Biochemist: The target is succinate dehydrogenase assembly factor 2 from Alphaproteobacteria.

Target sequence: MAEDLSRVQRLKYRAWRRGMRECDLVLGAFADVRLVGMSDAELDAFEALMEAPDDQLWTWILGTVEPDPEFAGPMLDQVIAFGREDLS

Starting minibinder: SAKHAIVDRLFERIIEVLQERGEENKDLDEEDVAKLVEFIASVYQRFREKGSFDDDNESKLREFAKEIASSKELRLFLNLFLIALQWAKNQ

Predicted structure:
């Protein structure tokens, strides 16, 4: 369990320290809430998503620009959905 | 507890980043930013004092969402706040 927590903890630190405050908040919050429940394959996908440029990632999260196909996929969909919780 | 620490971080960072964005992004309505900050801070303070929150906040959230409906960025901050609230309820 220390090894599992260590990977999750390192990914949380990386998510909160991207450099653009808006992306730090969204990915950091997502990591705090979601990563502990993820499989290794899902953690791999999240780690890969963190390679996306912050300024582009922010536009995808807001929905002002369509995601780059290179980063499109289930993990990005989860991050976008995380920021668009339905209030209805 | 460790789960309360996550909740504290979420609320504090949401408020901090929202305030900074409101100062930096001229497209955000300053009055709407201030209202959202006050609302989030008020709910967070009650959570710290009582260790829980009440359902009256949900009605207020729905009304507030109507007021900021045209701003994608403010809606994102509101949605992050709702997620923090949901996380807090489940603790």
């Amino acid at each position: 369990m220390a090894e599992d927590l260590s990977r999750v903890q390192r990914l949380k630190y990386r998510a909160w320290r991207r450099g653009m405050r808006e992306c730090d908040l969204v990915l950091g919050a997502f990591a705090d809430v979601r990563l502990v429940g993820m499989s290794d394959a899902e953690l791999d996908a999240f780690e890969a998503l963190m390679e996306a440029p912050d300024d582009q990632l922010w536009t995808w999260i807001l929905g002002t620009v369509e995601p780059d196909p290179e980063f499109a996929g289930p993990m990005l969909d989860q991050v976008i959905a995380f920021g668009r919780e339905d209030l209805s | 507890s460790a789960k309360h620490a996550i909740v504290d971080r979420l609320f504090e960072r949401i408020i901090e980043v929202l305030q900074e964005r409101g100062e930096e992004n001229k497209d955000l309505d300053e009055e709407d930013v201030a209202k959202l900050v006050e609302f989030i801070a008020s709910v967070y303070q009650r959570f710290r004092e009582k260790g829980s929150f009440d359902d009256d906040n949900e009605s207020k959230l729905r009304e507030f969402a109507k007021e900021i409906a045209s701003s994608k960025e403010l809606r994102l901050f509101l949605n992050l706040f709702l997620i923090a609230l949901q996380w807090a309820k489940n603790q």

Structural biologist: All structures and binding outcomes here are model predictions, not experimental measurements.

Biochemist: The first trial makes two swaps in the binder's fourth helix: L to V at position 76 and N to Y at position 79. What happens?

Structural biologist: The pair scores far below the start, which remains the current lead. Originally L76 rests against the target's W58, I61, L62 and G83, while N79 hydrogen-bonds to the backbone of that G83. The variant cannot be placed reliably, so its contacts are unknown, and this trial cannot separate the swaps.

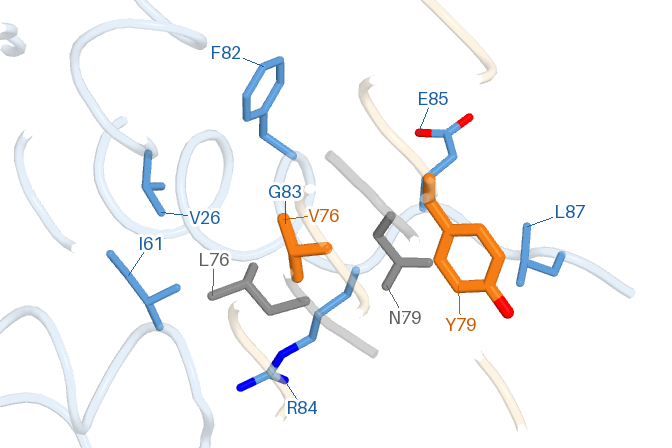
L to V at 76 and N to Y at 79, overlaid on the earlier pose near target I61 and G83, with old side chains gray, new ones orange and target residues blue. These views use one predicted model apiece and draw its polar contacts as dashes; some don't hold up in repeat predictions, and the text doesn't count them.

Biochemist: What about I to N at position 83, further along that helix?

Structural biologist: It scores above the start and becomes the current lead. Isoleucine leans on the target's F82 and E85. Asparagine touches F82 and L87 and hydrogen-bonds to the F82 backbone, which probably explains the gain: an amide can satisfy exposed backbone, as a hydrocarbon cannot.

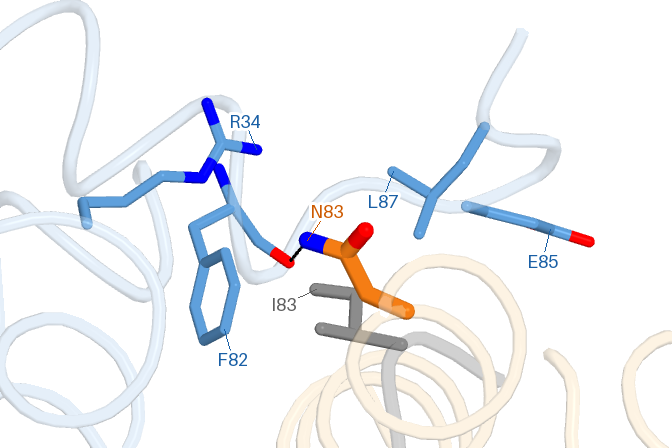
I to N at 83, with target F82, E85 and L87.

Biochemist: And W to F at position 87, near the binder's end?

Structural biologist: It scores about level with the current lead and is not kept. Both rings meet the target's V33, so the smaller one seems adequate in this design.

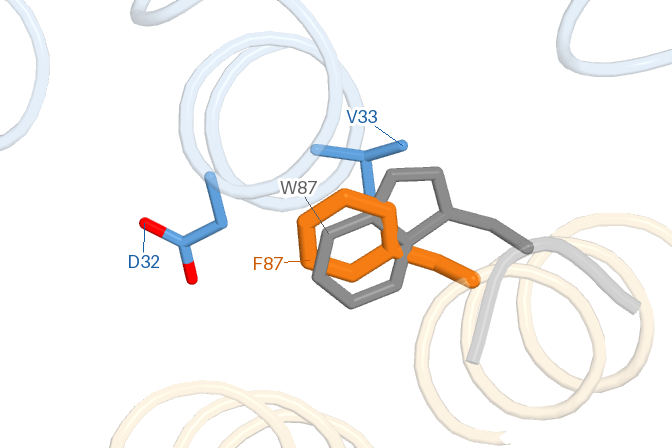
W to F at 87, with target D32 and V33.

Biochemist: In the first helix, how do R to M at position 13 and R to K at position 21 fare together?

Structural biologist: They score far below the current lead. M13 still touches the target's W16 and adds L25, but loses arginine's salt bridge to D24. K21 preserves the bridge to the target's E22, while the binder's E24 loses its bridge to the target's R21. Weaker charge pairing may be responsible, though neither swap is isolated.

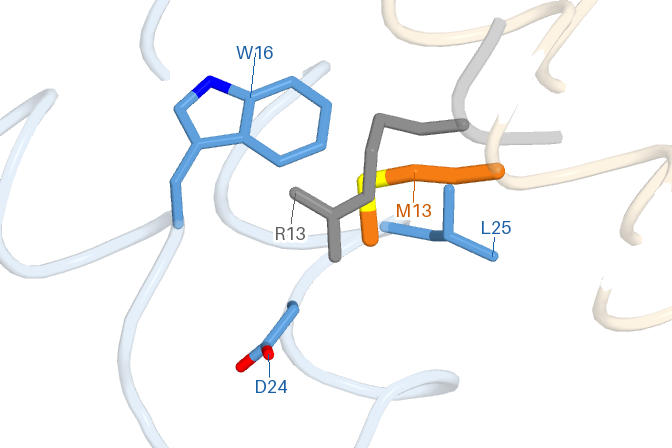
R to M at 13, with target W16, D24 and L25.

Biochemist: Back in the fourth helix, what does L to F at position 76 do?

Structural biologist: By the model, it is far less likely to bind. Phenylalanine retains leucine's contacts with the target's W58, I61 and G83, and also reaches V26. I infer that the ring is too bulky here, whatever extra surface it covers.

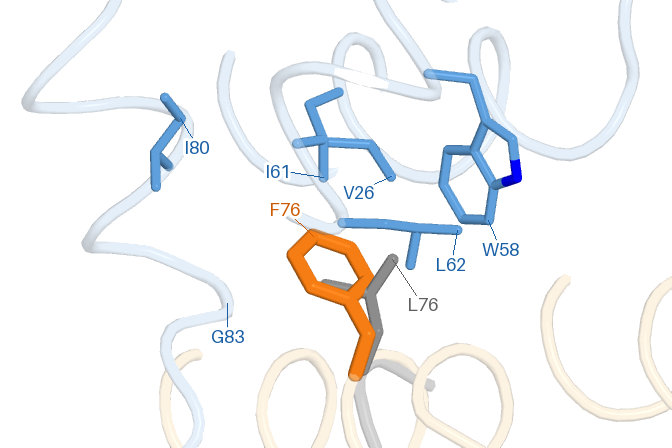
L to F at 76, with target V26, W58, I61 and G83.

Biochemist: Next is I to M at position 6, early in the first helix.

Structural biologist: That scores below the current lead. Isoleucine touches the target's D32, and the longer methionine extends to V33 too. Elsewhere the binder's N83 loses contact with the target's L87, but the contacts offer no clear cause.

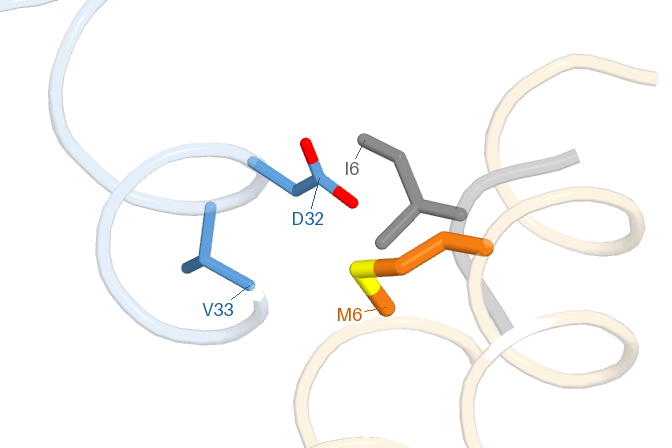
I to M at 6, with target D32 and V33.

Biochemist: And I to A at position 6?

Structural biologist: The score is essentially unchanged, and isoleucine stays. Even alanine's methyl group reaches the target's D32, suggesting that isoleucine's extra carbons contribute little.

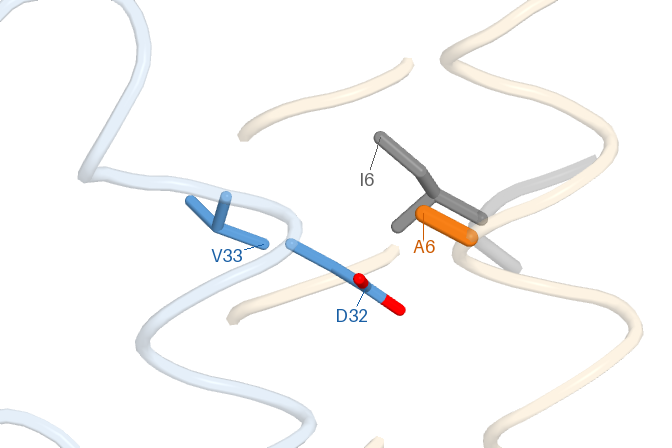
I to A at 6, with target D32 and V33.

Biochemist: What comes of L to V at position 76 alone?

Structural biologist: This design is more likely to bind, by the model, and takes over as the current lead. Valine meets the same target residues, W58, I61 and G83, while the binder's K72 gains contact with L62 and its F77 with E22. A shorter side chain may let the helix settle better. That also casts suspicion on tyrosine in the first trial, although that design lacked N83.

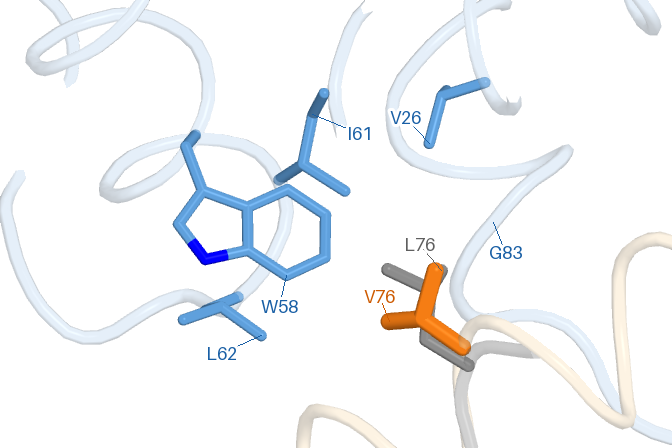
L to V at 76, with target W58, I61, L62 and G83.

Biochemist: Staying in that helix, how about L to F at both positions 80 and 82?

Structural biologist: Together they score below the current lead. L80 lies against the target's L25, V26 and F82. Its replacement gives up L25 and adds I61, V79 and G83, while the binder's V76 loses I61 and G83. Position 82 touches the target's L87 either way. Crowding at 80 is plausible, but either swap could contribute.

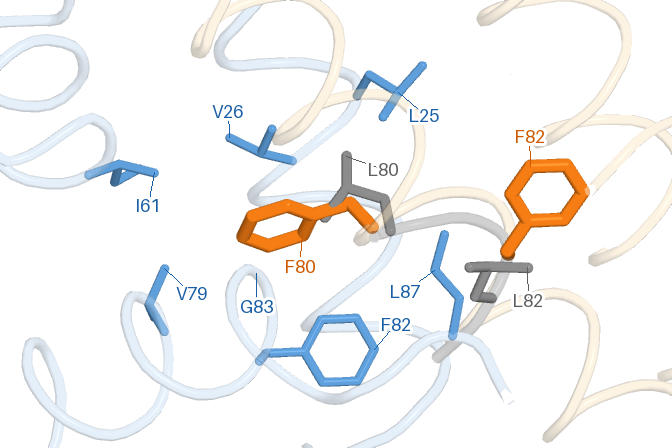
L to F at 80 and 82, with target L25, V26, I61, F82 and L87.

Biochemist: And L to A at position 80?

Structural biologist: The model makes it less likely to bind. Alanine keeps the target's V26 and F82 but no longer reaches L25, which the binder's I14 also loses. Leucine seems to fill this hydrophobic patch better.

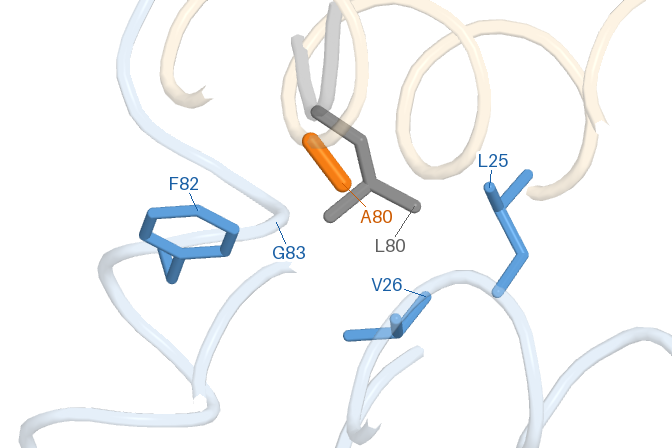
L to A at 80, with target L25, V26 and F82.

Biochemist: Returning to the first helix, what about I to L at position 6?

Structural biologist: It scores below the current lead. Leucine adds the target's W16 and A29 to the D32 contact, but the binder's R13 loses W16 and its V17 loses L25. Like methionine, it reaches further than isoleucine, and may unsettle better contacts in doing so.

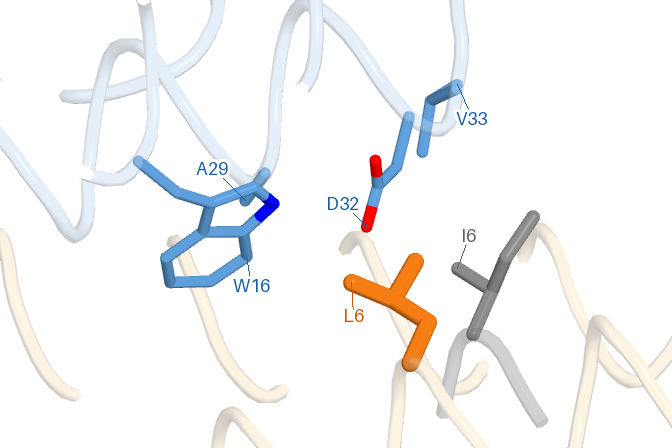
I to L at 6, with target W16, A29 and D32.

Biochemist: In the third helix, what does E to R at position 58 do?

Structural biologist: It scores about the same, so glutamate stays. Glutamate only grazes the target's L87, and arginine merely brushes D86 and S88. Reversing the charge probably matters little so far out on the rim.

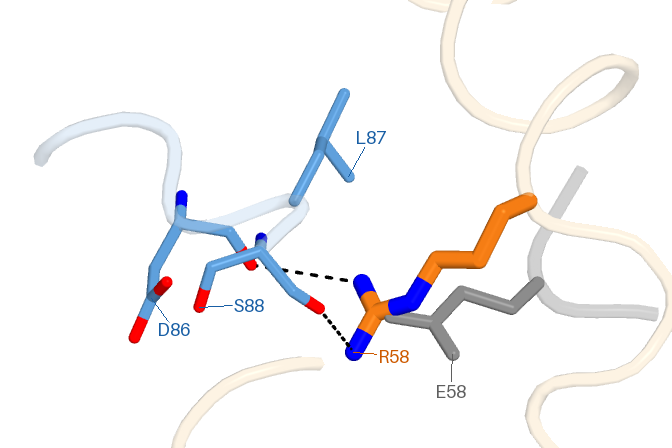
E to R at 58, with target D86, L87 and S88.

Biochemist: Now L to E at position 10, in the first helix, with W to M at position 87, in the fourth.

Structural biologist: The combination scores far below the current lead. Beforehand, L10 sits against the target's A29 and W87 against V33. Afterwards the model finds no dependable arrangement. Burying a charge beside A29 could be costly, as could losing the aromatic ring, and their effects cannot be told apart.

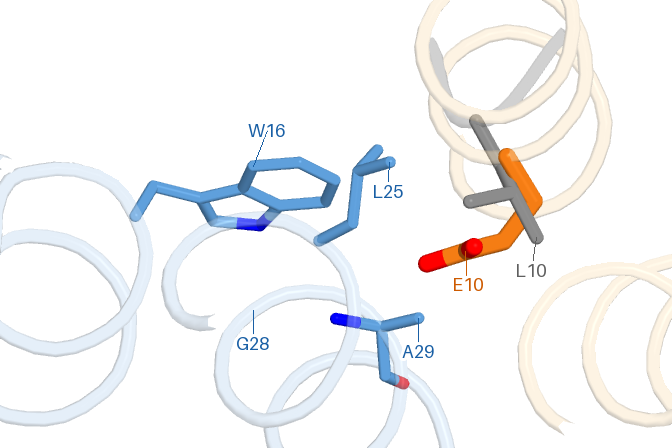
L to E at 10, overlaid on the earlier pose, with target W16, L25 and A29.

Biochemist: What about E to A at position 58?

Structural biologist: There is no real change in score, and the current lead stands. The faint contact with the target's L87 disappears and nothing lasting replaces it, which fits a position contributing little.

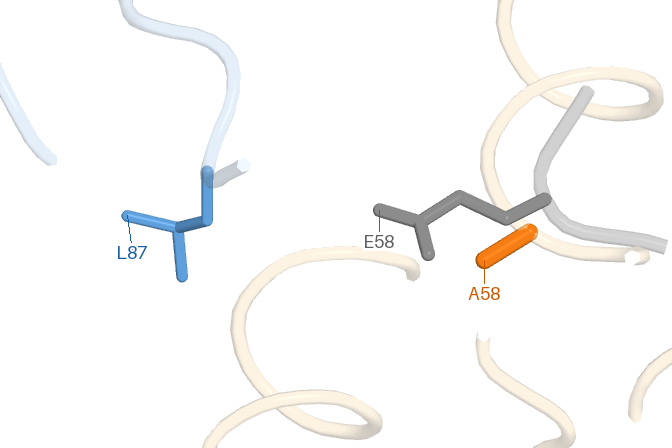
E to A at 58, with target L87.

Biochemist: How do R to Y at position 21, in the first helix, and K to P at position 72, in the fourth, turn out?

Structural biologist: They score above the current lead, and both carry forward. The binder's R21 forms a salt bridge with the target's E22 but sits near the target's own positive R21. Tyrosine contacts both and hydrogen-bonds to E22 without that repulsion. P72 only skims the target's L62, which lysine touched, while the binder's E73 gains L62 and no longer crowds the negative E22. Relieving like charges may help, but neither swap earns the credit alone.

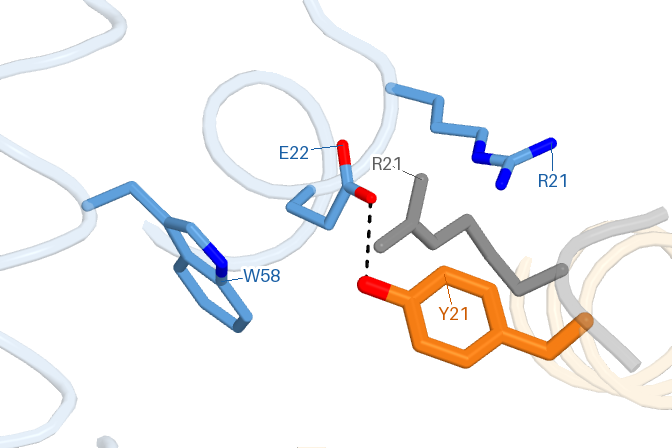
R to Y at 21, with target R21, E22 and W58.

Biochemist: What does W to F at position 87 do in this design?

Structural biologist: This time it scores below the current lead. Either ring still meets the target's V33, but the binder's R13 loses its bridge to D24, and its E73 and F77 lose W58 and E22, respectively. The local contact doesn't explain this, and a swap that was neutral earlier need not stay so.

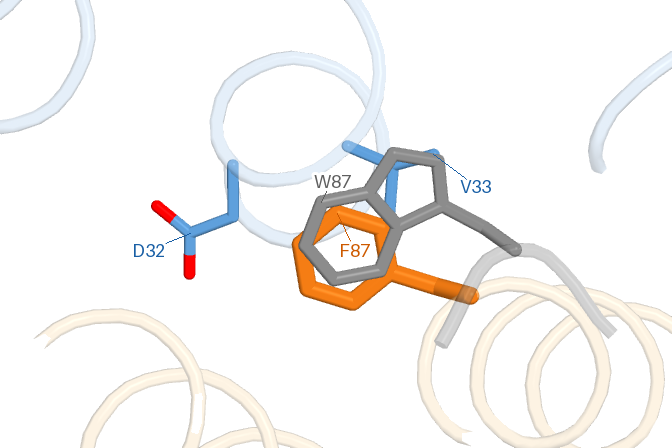
W to F at 87, with target D32 and V33.

Biochemist: And V back to L at position 76?

Structural biologist: The reversal is less likely to bind, by the model. Leucine touches the same target W58, I61 and G83, but the binder's N83 loses hydrogen bonds to the backbone of E85 and L87. Extra bulk may shift the helix, consistent with valine scoring above leucine, and leucine above phenylalanine.

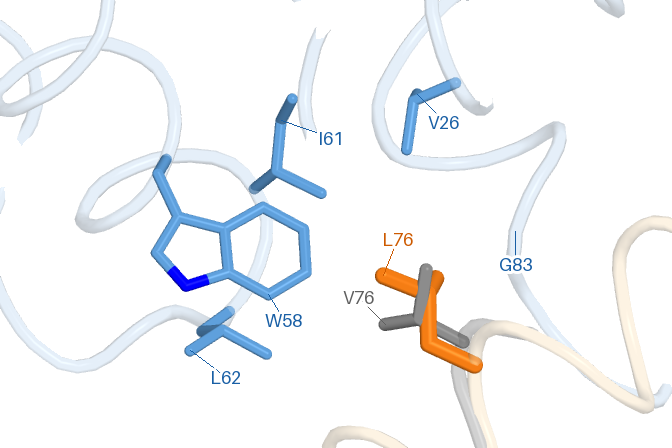
V to L at 76, with target W58, I61 and G83.

Biochemist: What about E to D at position 20, in the first helix, with A to V at position 84, in the fourth?

Structural biologist: The pair scores on a par with the current lead and is not adopted. Aspartate preserves the salt bridge to the target's R21, and valine presses against V33 and F82, which alanine hardly reaches. However, the binder's R62 loses its bridge to D86, and its N83 loses a backbone hydrogen bond to L87. Gains and losses may cancel.

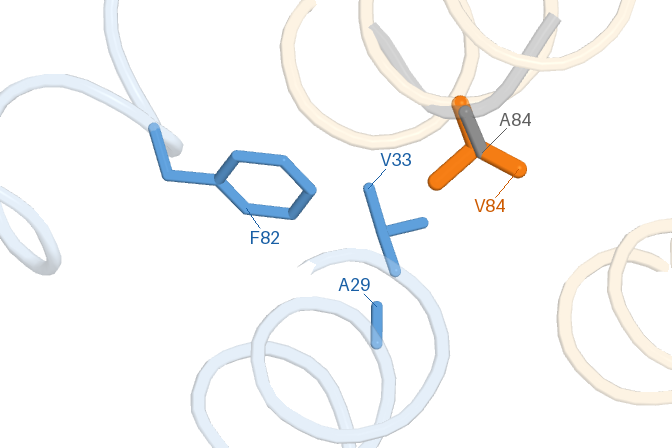
A to V at 84, with target A29, V33 and F82.

Biochemist: Which design is best overall?

Structural biologist: The one carrying Y21, P72, V76 and N83. It scores far above the start, with a confidently predicted interface.

Final sequence: SAKHAIVDRLFERIIEVLQEYGEENKDLDEEDVAKLVEFIASVYQRFREKGSFDDDNESKLREFAKEIASSPELRVFLNLFLNALQWAKNQ

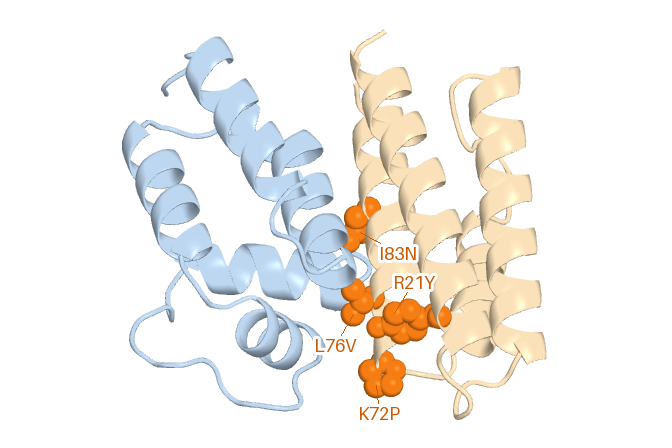
The final complex, with the target pale blue, the binder pale orange and side chains differing from the start as orange spheres.

Biochemist: So what does this target want from a binder?

Structural biologist: The predictions favor two helices with closely fitted side chains. In the binder's fourth helix, that means compact V76 against the target's W58 and I61, F77 beside L25 and W58, L80 over L25, V26 and F82, and W87 on V33. Asparagines at 79 and 83 hydrogen-bond to the target's backbone between F82 and L87.

In the binder's first helix, L10, I14 and V17 cover the target's A29 and L25. Around them, the binder's R9 and R13 pair with D32 and D24, its E20 and E24 pair with the target's R21, and its uncharged Y21 hydrogen-bonds to E22. Position 58 appears tolerant.

The predictions argue against extra bulk at 76, alanine at 80, and methionine or leucine at 6. Tyrosine at 79, glutamate at 10, methionine at 13 and phenylalanine at 80 are suspect, though each appears only alongside another swap. Touching more of the target does not by itself improve predicted binding.